The target was macrophage migration inhibitory factor. The site on it spanned two separate stretches of the chain: a loop leading into a helix, and the end of another helix with the loop that follows.

Target sequence: MPMFLVNTNVAKSDIPPALLSEATEELAKAMGKPVQYLAVHIIPDQLMMFGGKGDPCALCSLHSIGKMEGAQKRYSKLLCGLLNKHLGISPDRIYVNFFDMEAANVAWNNSTFG

The binder was an antibody Fv with the starting sequence: VH: QVQLQESGPGLVKPSETLSLTCTVSGFSVSDYRLHWVRQAPGKGLEWLGVIYYGDNTDYNTPFTSRLTISVDTSKNQFSLKLSSVTAADTAVYYCARMYRQTFDHWGQGTLVTVSS VL: EIVLTQSPDFQSVTPKEKVTITCRASQSLEEYLHWYQQKPDQSPKLLIKHASTLESGIPSRFSGSGSGTDFTLTINSLEAEDAATYYCQQYYTVLLTFGQGTKLEIK

A model of the two together, with the target as the first chain:
């Protein structure tokens, strides 16, 4: 049910293959979810600016069923660390939006979770 | 203007710790992934390790027990310590900045000789 | 560990000739490989990014090709200033590795 989306101006050729798998594993561990419920999506090559500068940056969202209740700071540290490690994006050039989802509003395999 | 400069003792005795500092200008050490690479005389380049956000590091496998890379944000420096050195650790040591998955700027290198 | 094996280790070359250097990886890198040039007593310099992309400011006589496990750096019409050691370097993993190097000398 966790869905992690990254929009970035980092070129696709600069996205190491391991970022997708490592983000899946680390998020699953941090959120206490099985990896089969994780989706990670990285959209490279985007026309983007952060603070009026075109240097590497990212706009991200994390959607999950239930309330994250203060864990957002911990998740932000994890996600910014992964993007820095693999893409070299400075944490001060990353926004992460967190969305608490109602179970009825998330569908998978022809059903909702609600 | 981006610059990196290695400094430290040019001579280290066997079994002691090799310690180097890279002083940078034109950027903050906290904004980039920062690497150490060495080159034994007449030999090829050998990657040692990287430091990145949150003082996290990854080290080349043979060095995991002997190598420490650290950052001092207040001085805009990052450092290398290599313990229990032998003659095999004699090399030119480079610090380098990674940008867009490439080493875009290097220090000039500093020779460290391990000898009695 | 990903091992990169370059060929040849050393080559004596004549100006204006075409030179080909190879790099073979112990596992697939897809296209996650760079080429660096190092002249005597200098730090390395990026030539080719991501198997085939020429770095800004590098002469067009340099080109890169390949994917998977086999990669090639080509110098079309060698110039005297191209006498240097050339390294392939993989960035497929966080633990980076270099090839052992290929030294080019002018005859």
């Amino acid at each position: 049910m966790p869905m992690f989306l990254v929009n970035t101006n980092v070129a696709k050729s600069d996205i190491p293959p391991a970022l997708l798998s490592e983000a899946t594993e680390e998020l699953a561990k941090a959120m206490g979810k099985p990896v089969q419920y994780l989706a990670v999506h990285i959209i490279p090559d985007q026309l983007m600016m952060f603070g009026g500068k075109g240097d590497p940056c990212a706009l991200c969202s994390l959607h999950s069923i239930g309330k994250m209740e203060g864990a957002q700071k911990r998740y932000s540290k994890l996600l910014c660390g992964l993007l820095n490690k693999h893409l070299g994006i400075s944490p001060d050039r990353i926004y992460v939006n967190f969305f608490d989802m109602e179970a009825a509003n998330v569908a998978w395999n022809n059903s909702t979770f609600g | 203007q981006v610059q990196l400069q290695e400094s430290g003792p040019g001579l280290v005795k066997p079994s002691e710790t090799l310690s180097l500092t890279c002083t940078v200008s034109g950027f903050s050490v906290s904004d980039y992934r920062l690497h150490w690479v060495r080159q034994a005389p007449g030999k090829g380049l050998e990657w040692l390790g990287v430091i990145y956000y949150g003082d996290n590091t990854d080290y080349n496998t043979p060095f995991t027990s002997r190598l420490t890379i650290s950052v001092d944000t207040s001085k805009n420096q990052f450092s290398l310590k290599l313990s229990s050195v032998t003659a095999a650790d004699t090399a030119v040591y480079y610090c380098a900045r990674m940008y867009r998955q490439t080493f875009d700027h290097w220090g000039q290198g500093t020779l460290v000789t391990v000898s009695s | 560990e990903i091992v990169l094996t370059q060929s040849p280790d050393f080559q004596s070359v004549t100006p204006k000739e075409k030179v080909t250097i190879t790099c073979r990886a112990s596992q697939s890198l897809e296209e996650y490989l760079h080429w660096y040039q190092q002249k005597p007593d200098q730090s390395p310099k990026l030539l080719i990014k991501h198997a085939s992309t020429l770095e800004s400011g590098i002469p067009s006589r340099f080109s890169g090709s390949g994917s998977g496990t086999d990669f090639t750096l080509t110098i079309n019409s060698l110039e005297a200033e191209d006498a240097a050691t050339y390294y392939c370097q993989q960035y497929y993993t966080v633990l980076l590795t270099f090839g052992q190097g290929t030294k080019l000398e002018i005859k």

Residues are numbered sequentially along each chain, and the binder's are marked VH or VL. All structures were predicted, and all changes in binding came from a computational assessment of them rather than from measurement. Each design was compared with the parent sequence, the best one up to that point.

## Design 1: VH 53 and VL 50

Given VH p.Tyr53Trp and VL p.His50Tyr, the design was expected to fall far short of the parent sequence in binding. VH Tyr53, in CDR-H2, had rested against target Asn84 and Pro91, its backbone hydrogen-bonded to the former. VL His50, in CDR-L2, had touched target Ser13. The variant could not be placed reliably on the target. Both new rings are larger and may have crowded the interface, but their effects were not separated.

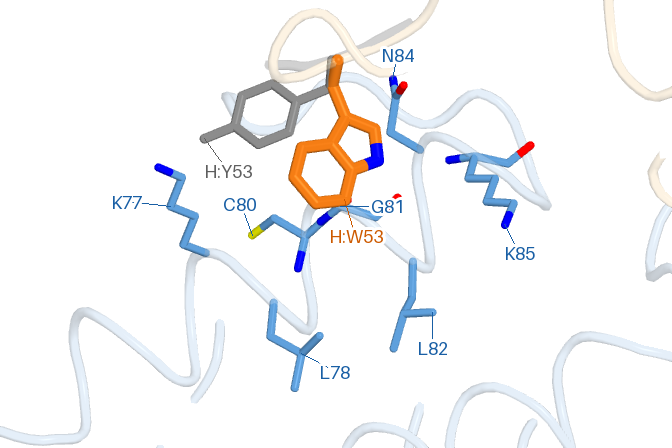
VH p.Tyr53Trp laid onto the parent pose, with the old side chain gray, the new one orange and target residues, including Asn84 and Lys85, blue. Only one of the repeated predictions is pictured each time, with dashes for its possible hydrogen bonds; some don't hold up in repeat predictions, and the text doesn't count them.

## Design 2: VH 33 and VL 32

The variant with VH p.Arg33Leu and VL p.Tyr32Met was predicted to bind much less tightly than the parent sequence. VH Arg33, in CDR-H1, had hydrogen-bonded to the backbone of target Lys85 and lain against that residue and target Gly88. VL Tyr32, in CDR-L1, had covered target Ile15, Pro16 and Pro17 and hydrogen-bonded to the isoleucine's backbone. No dependable pose emerged. Leucine's side chain cannot donate a hydrogen bond and methionine has no flat ring, so either could have been responsible.

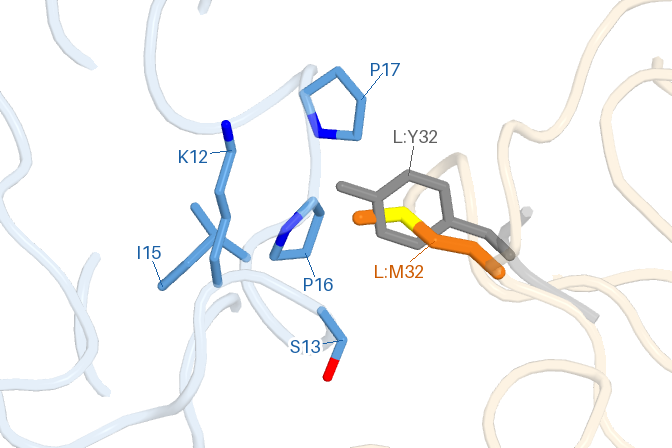
VL p.Tyr32Met beside target Ile15, Pro16 and Pro17.

## Design 3: VH 33 and 53

With VH p.Arg33Trp and VH p.Tyr53Ser introduced, predicted affinity fell sharply. The mutations removed the arginine that bonded to the backbone of target Lys85 and the ring that met target Asn84 and Pro91. The new binding geometry was uncertain, but together they probably loosened the hold on this helix end.

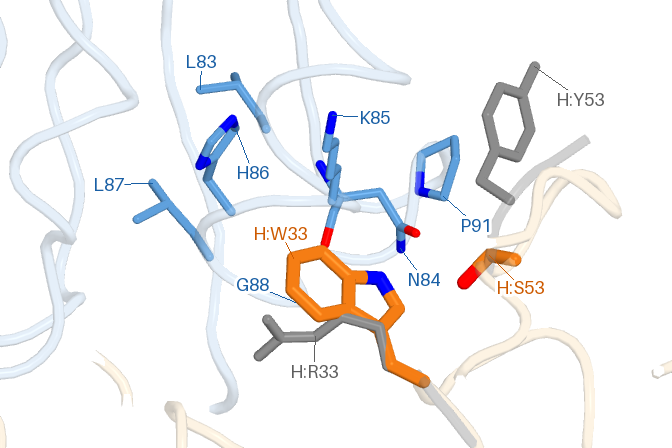
VH p.Arg33Trp and p.Tyr53Ser laid onto the parent pose near target Asn84, Lys85, Gly88 and Pro91.

## Design 4: VH 101

Given VH p.Gln101His, binding was expected to be far weaker than for the parent sequence. This CDR-H3 glutamine had bridged the two stretches of the site, hydrogen-bonding to the backbones of target Asp14 and His86. Histidine gave no trustworthy complex. It is also polar, but its rigid ring presumably could not reproduce the reach of the flexible amide.

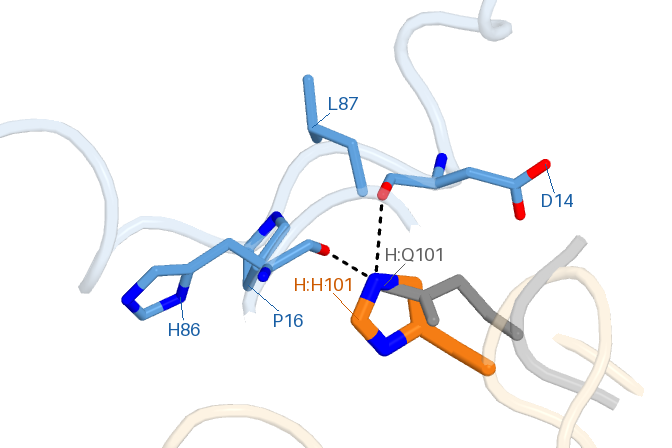
VH p.Gln101His with target Asp14, Pro16, His86 and Leu87.

## Design 5: VL 32

The VL p.Tyr32Val variant was predicted to bind far less tightly than the parent sequence, and its placement was unresolved. Aromatic faces stack well against proline rings, and a short, branched valine probably could not span target Ile15, Pro16 and Pro17 as tyrosine had.

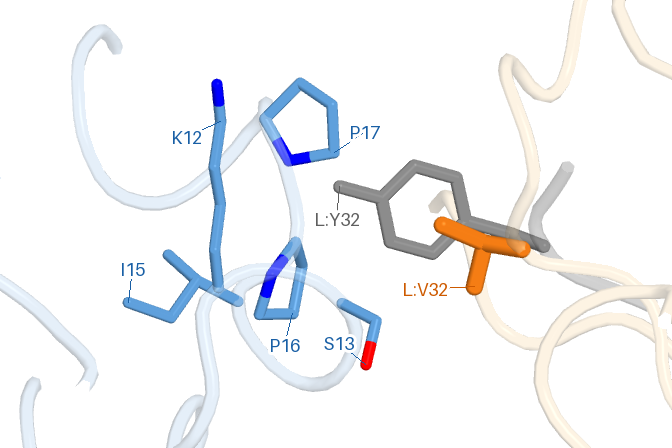
VL p.Tyr32Val facing target Ile15, Pro16 and Pro17.

## Design 6: VL 91

With VL p.Tyr91Met introduced, computed affinity dropped steeply. The CDR-L3 tyrosine had hydrogen-bonded to the backbone of target Ser13, whereas the methionine variant had no reliable pose. Loss of that bond may explain the result, although the ring could also have supported neighboring binder loops.

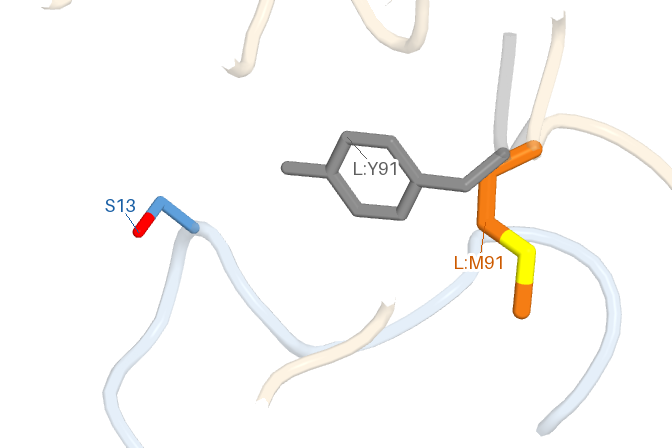
VL p.Tyr91Met near target Ser13.

## Design 7: VH 53, VL 91 and 92

Given VH p.Tyr53Met, VL p.Tyr91His and VL p.Tyr92Val, the design was expected to trail the parent sequence in binding by a wide margin. The first tyrosine had met target Asn84 and Pro91, the second the backbone of target Ser13, and the third target Pro17. The new complex was too uncertain to read, and the loss could not be assigned to any one mutation.

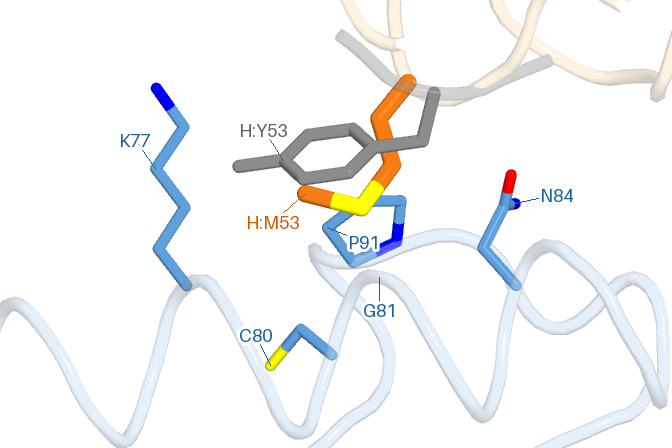
VH p.Tyr53Met near target Asn84 and Pro91.

## Design 8: VH 30 and 31

The variant with VH p.Ser30Arg and VH p.Asp31Ser was predicted to bind more tightly than the parent sequence. In CDR-H1, VH Asp31 had held its negative charge close to target Asp92. The neutral serine made no lasting target contact, and neither did VH position 30 before or after. Relief of repulsion was a plausible cause, though a longer-range contribution from the arginine could not be excluded. Both mutations entered the parent sequence, the first to be kept.

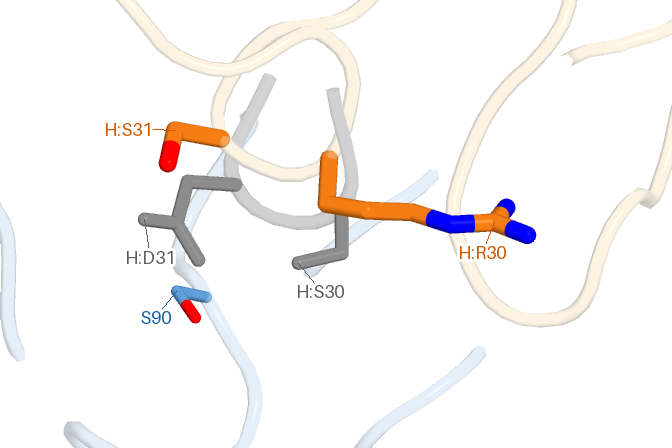
VH p.Ser30Arg and p.Asp31Ser with target Ser90.

## Design 9: VH 52 and VL 92

With VH p.Tyr52Lys and VL p.Tyr92Asp introduced, modelled affinity fell far below that of the new parent sequence. VH Tyr52, in CDR-H2, had lain against target Lys85, and VL Tyr92 against target Pro17. No convincing pose remained. The new lysine may have repelled the target's lysine, and aspartate is a poor partner for a nonpolar proline ring.

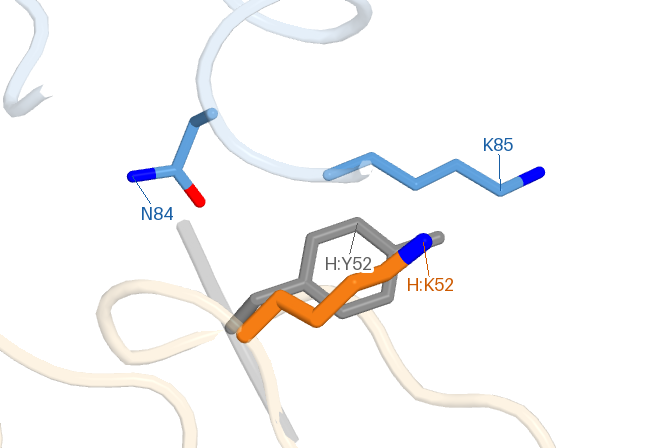
VH p.Tyr52Lys laid onto the parent pose beside target Asn84 and Lys85.

## Design 10: VH 56, VL 32 and 93

Given VH p.Asn56Asp, VL p.Tyr32Phe and VL p.Thr93Tyr, the design was expected to surpass the parent sequence in binding. VL Phe32 lost the hydrogen bond to target Ile15 but still covered target Ile15, Pro16 and Pro17, suggesting that the ring mattered more than the hydroxyl. In CDR-L3, VL Tyr93 reached target Ala18, where threonine had made no stable contact. VH position 56, in CDR-H2, had no persistent partner with either residue.

Elsewhere, VL Tyr92 also gained contact with target Ala18, while VH Tyr53 stopped packing against target Asn84. Wider coverage of the helix start may have helped, but no mutation was tested alone. All three were carried forward.

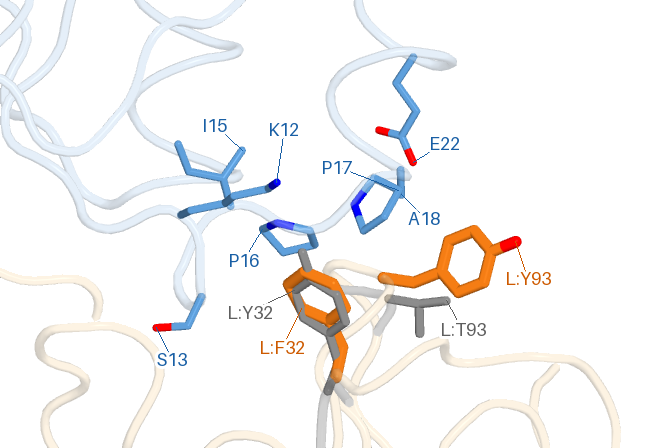
VL p.Tyr32Phe and p.Thr93Tyr around target Ile15, Pro16, Pro17 and Ala18.

## Design 11: VH 52, VL 91 and 94

The variant with VH p.Tyr52Thr, VL p.Tyr91His and VL p.Val94Gln was predicted to bind much more weakly than the parent sequence. VH Tyr52 and VL Val94 had both touched target Lys85, with the valine also meeting target His86, while VL Tyr91 had bonded to target Ser13. The variant could not be positioned with confidence. Poorer nonpolar packing around the lysine and loss of the hydrogen bond were both possible causes.

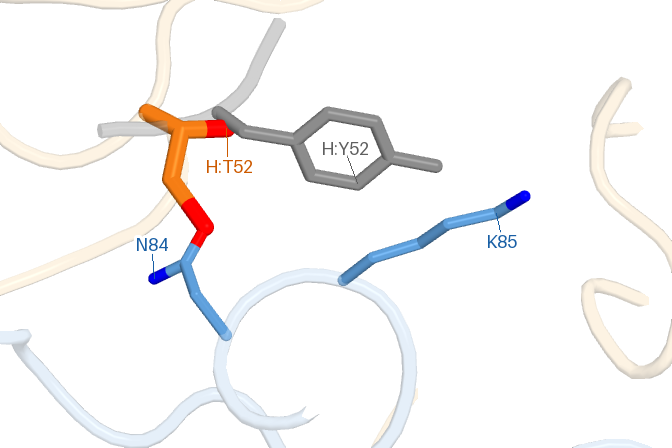
VH p.Tyr52Thr next to target Asn84 and Lys85.

## Design 12: VL 94

With VL p.Val94Leu introduced, predicted affinity rose. Like valine, the CDR-L3 leucine sat against target Lys85 and His86, and its longer side chain may have filled the space better. Other contacts shifted too: VH Asp56 gained packing and a salt bridge with target Lys85, VH Arg100 gained a salt bridge with target Asp14, and VL His50 lost a hydrogen bond to the backbone of target Ser13. Some of the benefit may therefore have been indirect. The mutation was retained.

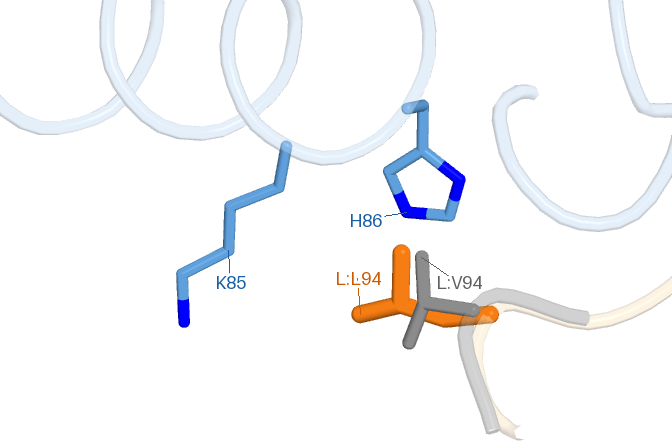
VL p.Val94Leu against target Lys85 and His86.

## Design 13: VH 33 and VL 92

Given VH p.Arg33Asp and VL p.Tyr92Met, the design was expected to fall far behind the parent sequence in binding. In the parent, VH Arg33 had bonded to the backbones of target Lys85 and His86. VL Tyr92 had rested on target Pro17 and shared a backbone-to-backbone hydrogen bond with target Ala18. No credible pose was obtained. Aspartate would probably suit the exposed carbonyl oxygens of a helix end poorly, though the missing tyrosine ring may also have contributed.

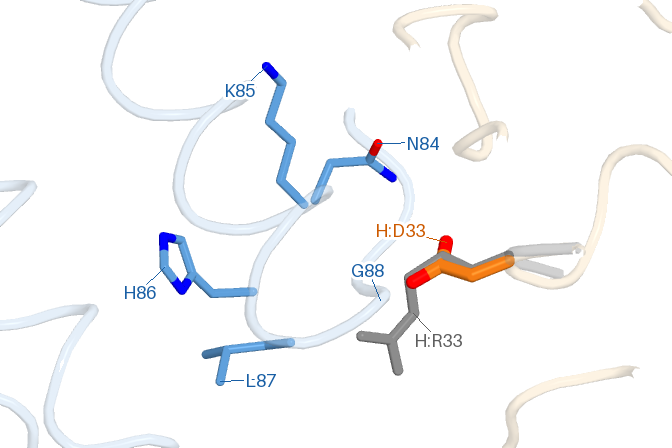
VH p.Arg33Asp laid onto the parent pose near target Lys85, His86 and Gly88.

## Design 14: VL 32

The VL p.Phe32Ile variant was predicted to bind far less tightly than the parent sequence. Phenylalanine had spread across target Ser13, Ile15, Pro16 and Pro17, while isoleucine left the pose in doubt. As with valine, hydrophobicity alone seemed insufficient for a patch that accepted both aromatic residues tried.

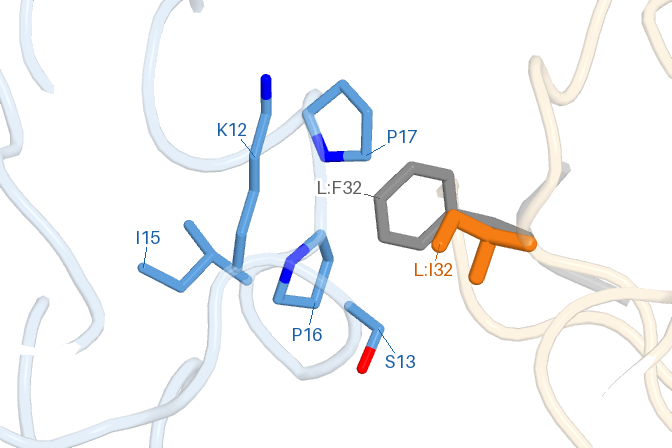
VL p.Phe32Ile laid onto the parent pose beside target Ser13, Ile15, Pro16 and Pro17.

## Design 15: VH 33

With VH p.Arg33Thr introduced, computed affinity fell heavily. Arginine had bonded to the backbones of target Lys85 and His86 and pressed against target Gly88, whereas threonine only grazed target Asn84. This single mutation suggested a need for a long hydrogen-bond donor, perhaps a positively charged one, consistent with the paired designs carrying leucine, tryptophan or aspartate here.

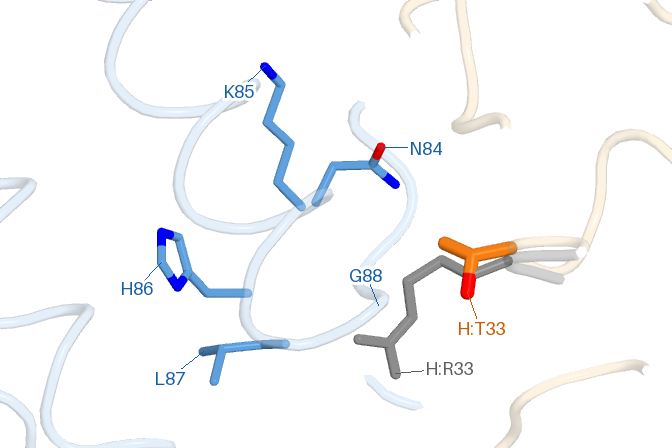
VH p.Arg33Thr with target Asn84, Lys85, His86 and Gly88.

## Resulting sequence and target preferences

Design 12 was the best overall and was predicted to bind far better than the start. It carried VH p.Ser30Arg, p.Asp31Ser and p.Asn56Asp, with VL p.Tyr32Phe, p.Thr93Tyr and p.Val94Leu.

Final sequence: VH: QVQLQESGPGLVKPSETLSLTCTVSGFSVRSYRLHWVRQAPGKGLEWLGVIYYGDDTDYNTPFTSRLTISVDTSKNQFSLKLSSVTAADTAVYYCARMYRQTFDHWGQGTLVTVSS VL: EIVLTQSPDFQSVTPKEKVTITCRASQSLEEFLHWYQQKPDQSPKLLIKHASTLESGIPSRFSGSGSGTDFTLTINSLEAEDAATYYCQQYYYLLLTFGQGTKLEIK

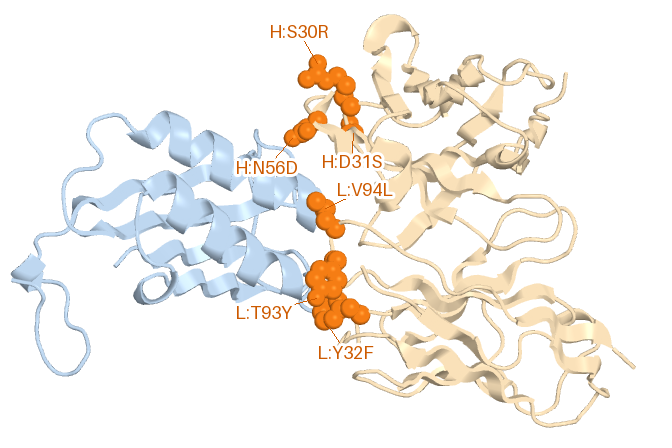
The whole final complex, with the target pale blue, the binder pale orange and side chains that differ from the start as orange spheres.

The predictions favored a binder that hydrogen-bonded to the target's exposed backbone through arginine at VH 33, glutamine at VH 101 and tyrosine at VL 91. They also favored an aromatic ring at VL 32 over target Pro16 and Pro17, and leucine over valine at VL 94. Tyrosines at VH 52, VH 53, VL 92 and VL 93 supplied further packing, although these positions were changed only in combinations. Complementary charges completed the modelled interface, with VH Asp56 and VH Asp58 at target Lys85, and VH Arg100 and VL Lys49 at target Asp14.

The predictions argued against replacing the three backbone-binding side chains or putting an aliphatic residue at VL 32. Less directly, they disfavored like charges facing each other, such as an acid at VH 31 near target Asp92 or a lysine at VH 52 beside target Lys85.